# Designing a minibinder against an AP2/ERF domain-containing protein

The target is an AP2/ERF domain-containing protein from a Nanoarchaeota archaeon.

Target sequence: MAKNGLKCWRKNYDMESSISYSTSDREIQINKTDYGNRGLFAPKRKSKWGVFKFINNKPVQIIKNKSKQQAESFAKQYMKKHDTCKI

Starting binder: DEDASKVAEMIRILRRMMRSDEGEAEEDIRRLMKIAREIKESGDPVSRRSIREVMEALNEAFVLFFFASDDDGGDPSELAVQLYELYPLLVRLQ

Folding the sequences together gives this model.
């Protein structure tokens, strides 16, 4: 049955630094990306997140430098727009 | 008990990969794959929390390797692609 209005996308995990959804042949990850920014402005900056898609195991970052909430919102919109079970 | 030691070893390898020369990364990935398969084949339960800890370390390593290739015009490094192959193995262990 569809979950959150999505026909083909299923959540794989929801971790502190990464949330994943997939279809039968694609994956999208919502990932923390600010691991290397510990020294410069790190205490004052909000976490930076991006959205990565994986087709044939090739990662492509499709959005970057967003808050977690913005990256999640983008990913939900992306999945709704691309709610096809196999491409 | 034995699988808990293997989980700790995977985390140590991942953390070392993030601080060391990329020249050893392919061997480290092979070792990680072998350990993940051994945990699956043993059939012994591994806590969801322990596997999640490995996956958190994996995600940090993946992101760092992905951005290490970013200056070369956009193709992801083969190491990031190889490291990505660990995700489905670990998801199945949860």
């Amino acid at each position: 049955m569809a979950k959150n209005g999505l026909k083909c996308w299923r959540k794989n995990y929801d971790m502190e630094s990464s949330i994943s959804y997939s279809t039968s042949d694609r994956e999208i990850q919502i990932n923390k990306t600010d691991y290397g920014n510990r020294g410069l402005f790190a205490p004052k900056r909000k976490s930076k997140w991006g959205v990565f898609k994986f087709i044939n195991n090739k990662p492509v970052q499709i959005i970057k430098n967003k808050s977690k909430q913005q990256a999640e919102s983008f990913a939900k919109q992306y999945m709704k727009k691309h709610d096809t079970c196999k491409i | 008990d034995e699988d808990a030691s293997k989980v700790a070893e995977m985390i140590r390898i991942l953390r070392r990969m993030m601080r060391s020369d990329e020249g050893e990364a392919e061997e480290d990935i092979r070792r990680l794959m072998k350990i993940a398969r051994e945990i699956k084949e043993s059939g012994d339960p591994v806590s969801r929390r322990s596997i999640r800890e490995v996956m958190e370390a994996l995600n940090e390593a993946f992101v760092l390797f992905f951005f290490a290739s970013d200056d070369d015009g956009g193709d992801p490094s083969e190491l990031a692609v190889q490291l990505y192959e660990l995700y489905p193995l670990l998801v199945r262990l949860q």

Every structure and binding effect described here is a computational prediction, and none was measured in an experiment.

1. What happens when the binder takes V63I in helix 3 and Y87F in helix 4? Predicted affinity decreases sharply, so the starting design remains the parent, the best design so far. The larger I63 keeps valine's contacts with target T33 and Y35 and also reaches F52. Binder Y87 rests against target Y13 and Q29, whereas F87, lacking the hydroxyl, only grazes them. Either swap could be responsible.

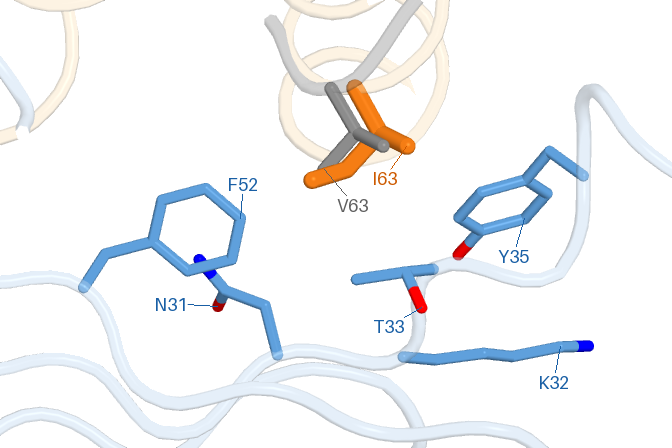
V63I near target T33, Y35 and F52, with the old side chain gray, the new one orange and target residues blue. Throughout, dashed lines are the polar contacts of just the one model drawn; the text goes by what most predictions agree on, which may be fewer bonds.

2. How does Y87F fare alongside E60R in helix 3? The pair is predicted to impair binding and is dropped. Binder position 60 lies against target Y35 as either glutamate or arginine, while F87 keeps target Y13 but loses Q29. The tyrosine hydroxyl may suit that polar neighbor, though this round cannot separate the swaps.

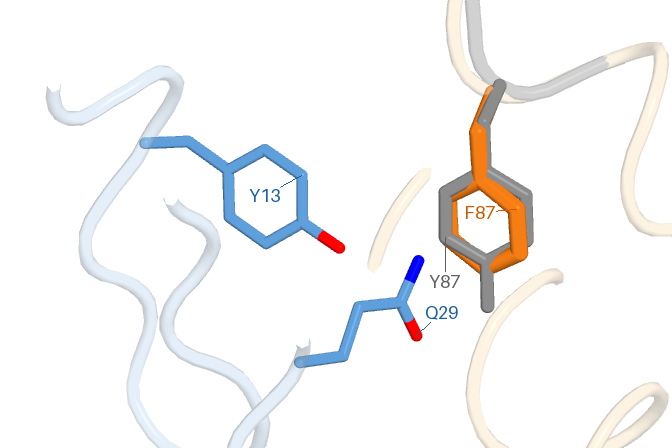
Y87F with target Y13 and Q29.

3. What comes of M55F in helix 3 with V91A in helix 4? This is a better predicted binder, and it becomes the parent. Binder F55 covers target Y13 and M15, as methionine did, and the smaller A91 still touches Y13. Binder N59 also gains a hydrogen bond to the target K32 backbone while losing one to S17. A rigid aromatic ring may fit this hydrophobic patch more snugly, but the credit belongs to the pair.

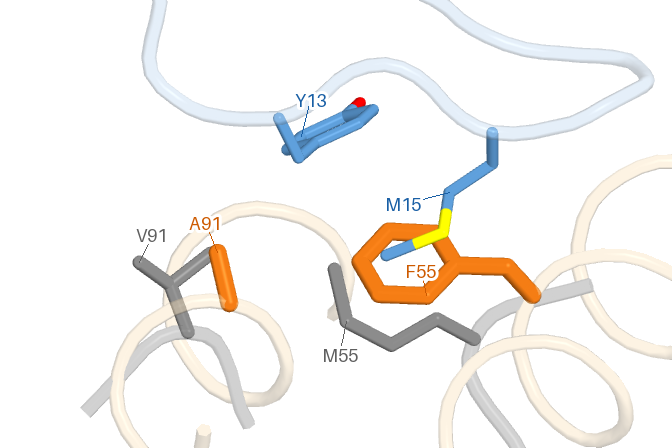
M55F and V91A with target Y13 and M15.

4. What does V81E do in helix 4? It is computed to be strongly unfavorable and is discarded. Binder V81 nestles against target K58 and P59, while E81 touches only K58. Glutamate might seem a natural partner for lysine, but no salt bridge appears. The proline ring and the lysine's hydrocarbon stem probably favor a nonpolar neighbor.

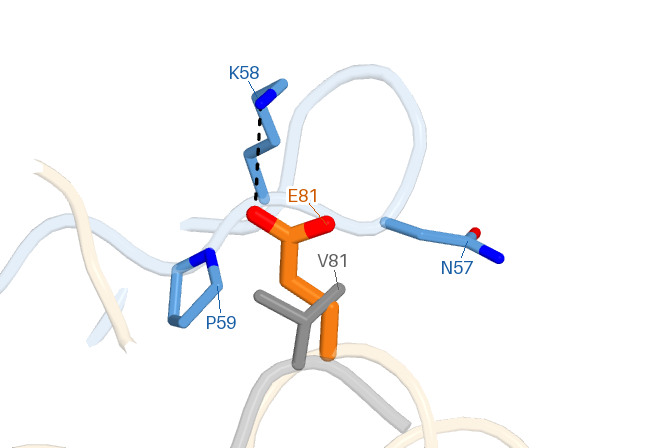
V81E with target N57, K58 and P59.

5. What about E60R by itself? Predicted affinity increases, and the swap joins M55F and V91A in the parent. Binder R60 leans on target Y35 just as glutamate did, but its positive guanidinium group may suit an aromatic ring better. Elsewhere, binder F67 gains contact with target Q61, and the binder Y84 backbone forms a hydrogen bond to target Q29. The result also casts suspicion on Y87F in round 2, although the parent differed then.

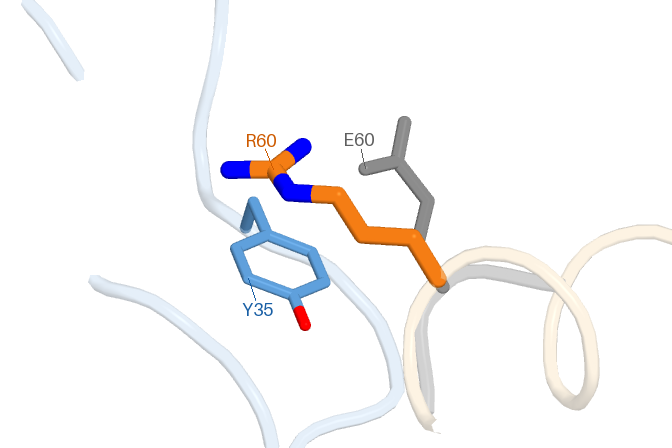
E60R with target Y35.

6. What is the effect of Y84S in helix 4? It is expected to hurt binding badly and is not kept. Binder Y84 lies against target Q29, F52, F54 and P59 and hydrogen-bonds to the F52 backbone. With serine, the binder cannot be placed reliably on the target. Serine offers a hydroxyl but presumably lacks the bulk and reach to fill this site.

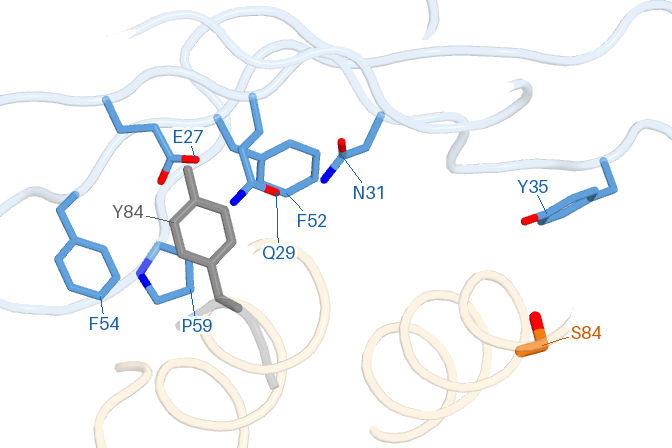
Y84S, laid onto the parent's pose, with target residues including Q29, F52, F54 and P59.

7. How does the design respond to V63I with Y84H? It is a far poorer predicted binder, and the parent stands. Binder V63 had touched target T33, and binder Y84 had occupied the site around target F52 and F54. The variant has no dependable docking arrangement, so its contacts cannot apportion the blame.

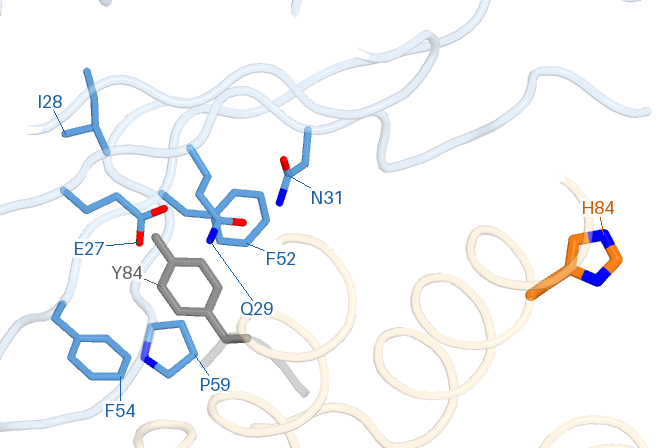
Y84H, laid onto the parent's pose, with target residues including Q29, F52, F54 and P59.

8. And Y84H alone? Predicted affinity decreases steeply, and the swap is set aside. The binder's placement is again uncertain, so this swap is enough to account for round 7. Histidine is aromatic, but it is shorter and more polar than tyrosine. It probably cannot both cover the target's phenylalanines and reach the F52 backbone.

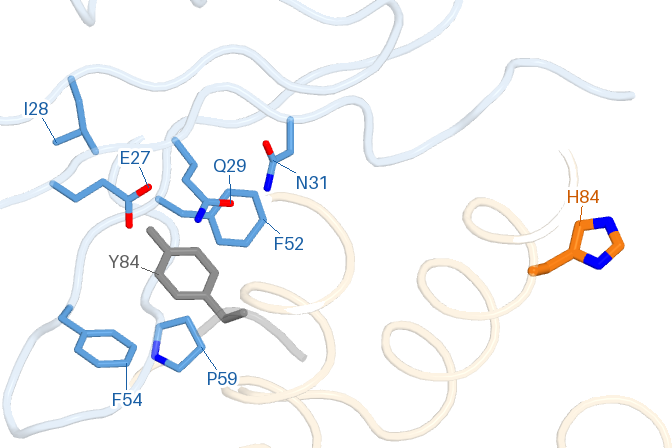
Y84H, overlaid on the parent's pose, near target Q29, F52, F54 and P59.

9. What follows from E56D in helix 3? Predicted binding is essentially unchanged, and the parent is retained. Binder E56 hydrogen-bonds to the side chain and backbone of target S17 but sits close to the like charge of target E16. The shorter D56 only brushes target S17 and Y35. Relief from repulsion may offset the lost bonds.

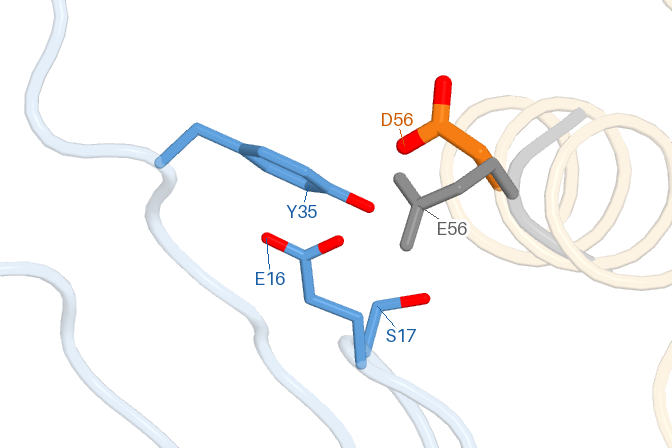
E56D with target E16, S17 and Y35.

10. How does R52E in helix 3 combine with Y84H? The combination is computed to be highly unfavorable and goes no further. Binder R52 had only a glancing contact with target M15, and the variant has no trustworthy bound position. Since Y84H does this alone, little can be learned about the charge reversal.

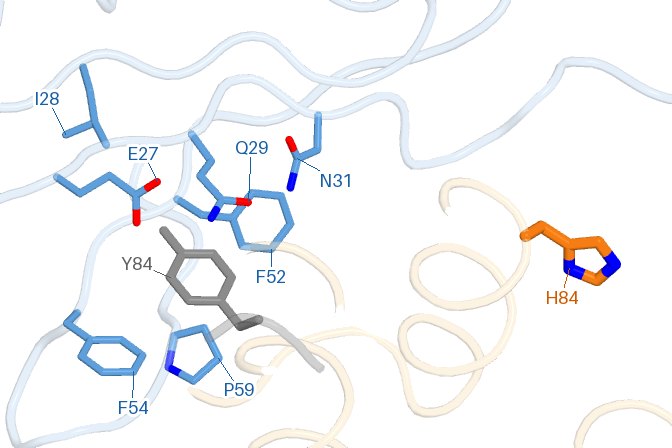
Y84H, set on the parent's pose, near target Q29, F52, F54 and P59.

11. What does R60V do in helix 3? It is predicted to impair binding severely, so arginine stays. Binder V60 still touches target Y35, and binder N59 and V63 even add contacts with that ring. The contacts alone do not explain the loss. A short, branched side chain may be a poor substitute for arginine's reach and charge.

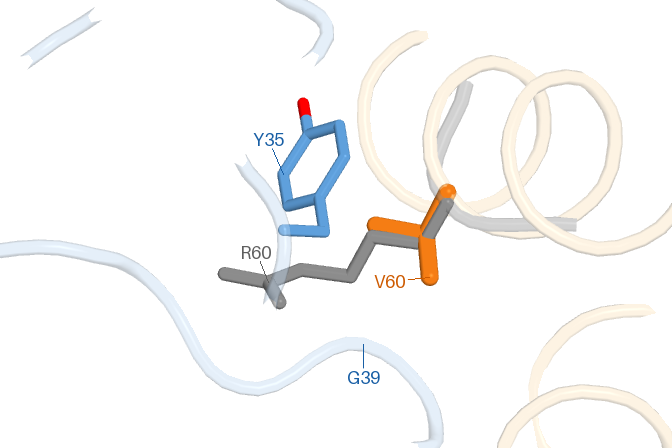
R60V with target Y35 and G39.

12. What results from the binder's E27R, in helix 2, together with Y84H? Predicted affinity decreases greatly, and neither swap is kept. Binder E27 has no consistent contact with the target. As in every design carrying H84, the docking is unreliable, which hides any effect of the new arginine.

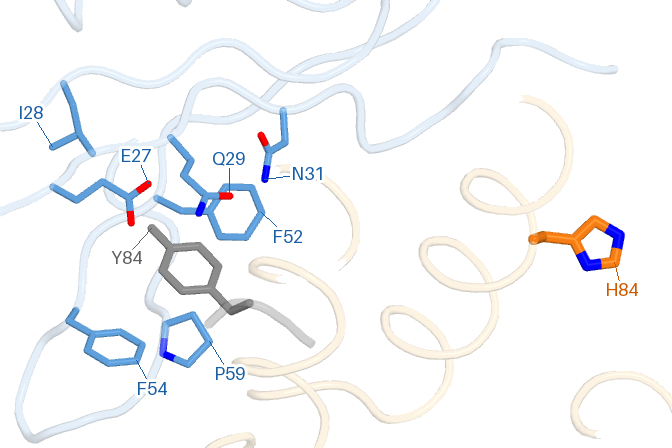
Y84H, superimposed on the parent's pose, with target residues including Q29, F52, F54 and P59.

13. How does E56H fare in helix 3? It is expected to hurt considerably and is rejected. Binder H56 gives up the hydrogen bonds to target S17, instead touching target N12 and hydrogen-bonding to target E27. The binder shifts, so its N59 loses the target K32 backbone and its F66 loses target Q61. Since aspartate was tolerated without the S17 bonds, the displacement seems the likelier cost.

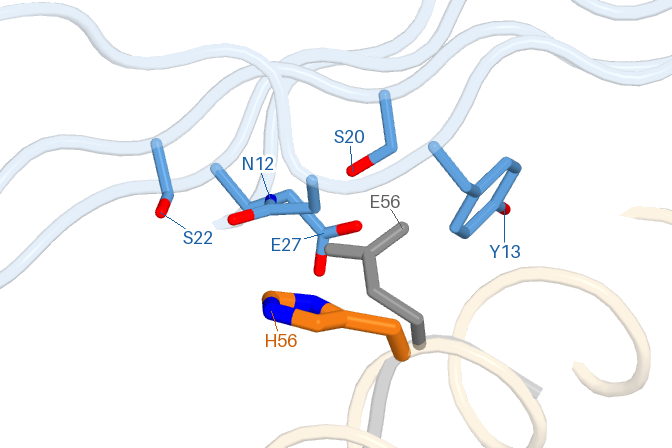
E56H, with the parent laid onto the new pose, near target residues including N12, Y13 and E27.

14. What if V81E and Y87F are made together in helix 4? The result is a much poorer predicted binder, leaving the parent in place. Binder E81 keeps target K58 and P59 this time, and F87 keeps target Y13, S18 and Q29, although binder D75 loses contact with target K58. V81E was already damaging alone, and its cost may lie in placing a charge here more than in any missing contact.

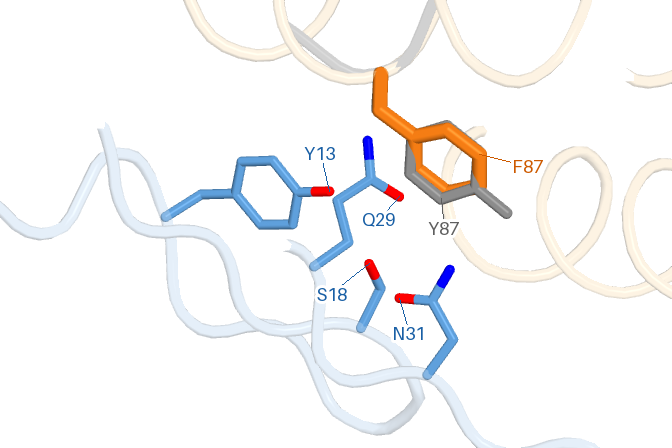
Y87F with target Y13, S18, Q29 and N31.

15. What happens when E41A in helix 2 accompanies E56D? The pair is computed to be very unfavorable and is not carried forward. Binder position 41 makes no lasting target contact with either residue, and D56 again only skims target S17 and Y35. The binder Y84 backbone loses its hydrogen bond to target Q29. E56D alone was neutral, which implicates E41A or the combination, but the contacts offer no clear mechanism.

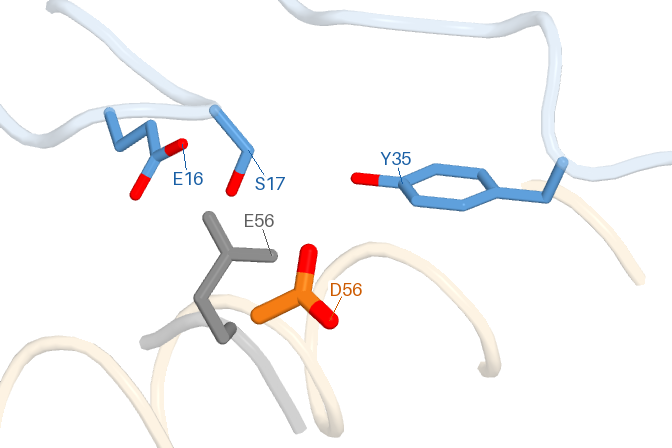
E56D near target E16, S17 and Y35.

16. What is the effect of R60F in helix 3? Predicted affinity decreases, and the parent keeps R60. Rather than stacking on target Y35, binder F60 meets target R38, and the bond between the binder Y84 backbone and target Q29 disappears. Taken with glutamate and valine, this suggests that length and positive charge together suit the position best.

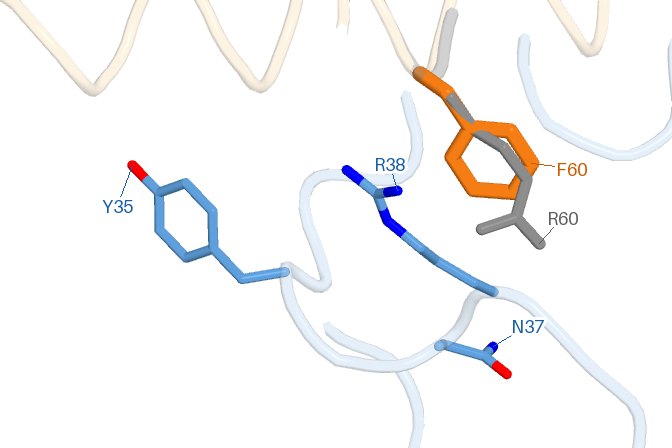
R60F with target Y35, N37 and R38.

17. How does V63I do with Q94V at the binder's C-terminus? These swaps are predicted to impair binding, and both are dropped. Binder I63 extends beyond target T33 to Y35 and F52, and V94 finds target M15 where glutamine had no steady partner. However, binder F67 loses target Q61, and the Y84 backbone loses its bond to target Q29. Added bulk may unsettle neighboring contacts, though neither swap is isolated.

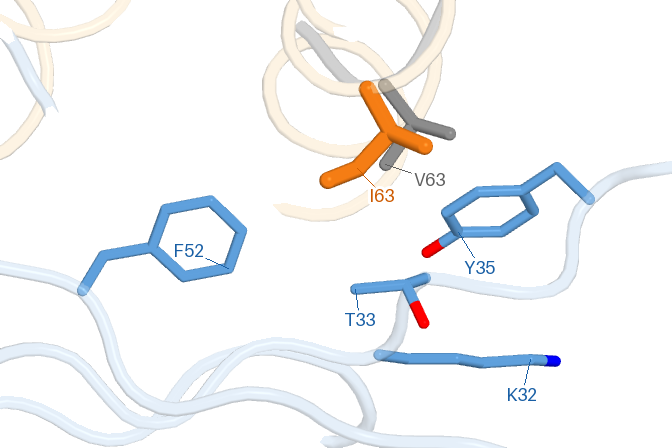
V63I with target K32, T33, Y35 and F52.

18. What comes of F55M with F62G, both in helix 3? They are expected to hurt binding greatly, so the parent is unchanged. Binder F55 had covered target Y13 and M15, and binder F62 had lain against target F52 and P59. The variant cannot be docked with any certainty. Methionine at 55 allowed docking in the starting design, so glycine is the likelier culprit, since it removes a ring and tends to weaken helices.

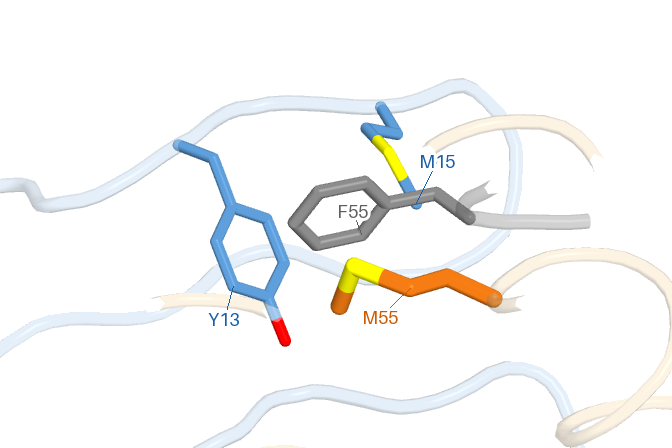
F55M with target Y13 and M15.

19. What do F67N in helix 3 and A91K in helix 4 do together? Predicted affinity decreases substantially, and neither is adopted. Binder F67 had rested on target T33 and Q61, whereas N67 only grazes Q61. Binder K91 leaves target Y13 to touch N12 and form a salt bridge with target E27. That bridge apparently fails to repay the lost nonpolar contacts, though the cost cannot be divided between the swaps.

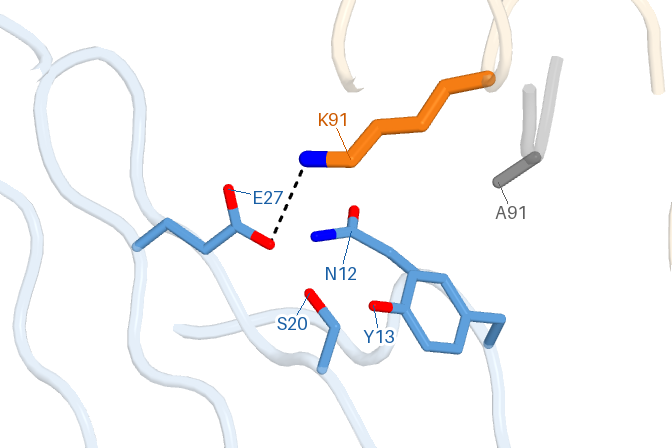
A91K with target N12, Y13, S20 and E27.

The best design overall comes from round 5 and carries M55F, E60R and V91A. It is a far better predicted binder than the starting design, with a confidently modelled interface.

Final binder: DEDASKVAEMIRILRRMMRSDEGEAEEDIRRLMKIAREIKESGDPVSRRSIREVFEALNRAFVLFFFASDDDGGDPSELAVQLYELYPLLARLQ

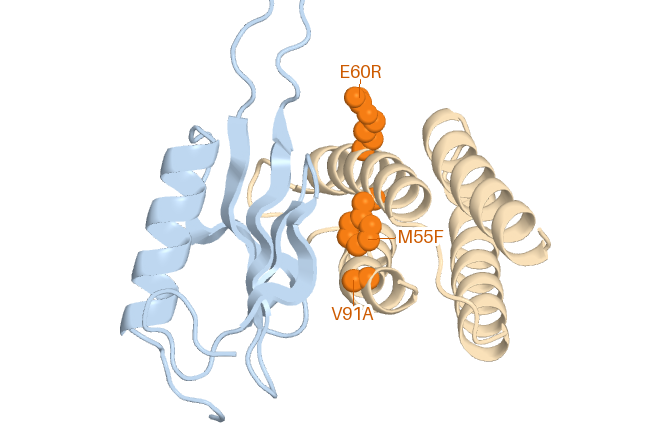
The whole final complex, with the target pale blue, the binder pale orange and side chains that differ from the start as orange spheres.

For this target, the predictions favor aromatic and other nonpolar side chains from binder helices 3 and 4, laid across the target's strands. The clearest requirement is tyrosine at binder 84, against target Q29, F52, F54 and P59. Around it, binder F62 and F66 cover target F52 and P59, and binder V81 meets target K58 and P59. Binder F55 and a small A91 are favored as a pair at target Y13, and a long, positive R60 is favored at target Y35. Among the polar contacts, binder N59 bonds to target Y35 and the K32 backbone, while binder 56 accepts either acidic residue in an otherwise unchanged parent.

The predictions disfavor serine or histidine at binder 84, glutamate at 81, valine or phenylalanine at 60, and histidine at 56. They also lean toward keeping binder F62, V63, F67 and Y87, although these were changed only in combination with other swaps. An extra contact or salt bridge is not enough to raise predicted affinity when the rest of the fit suffers.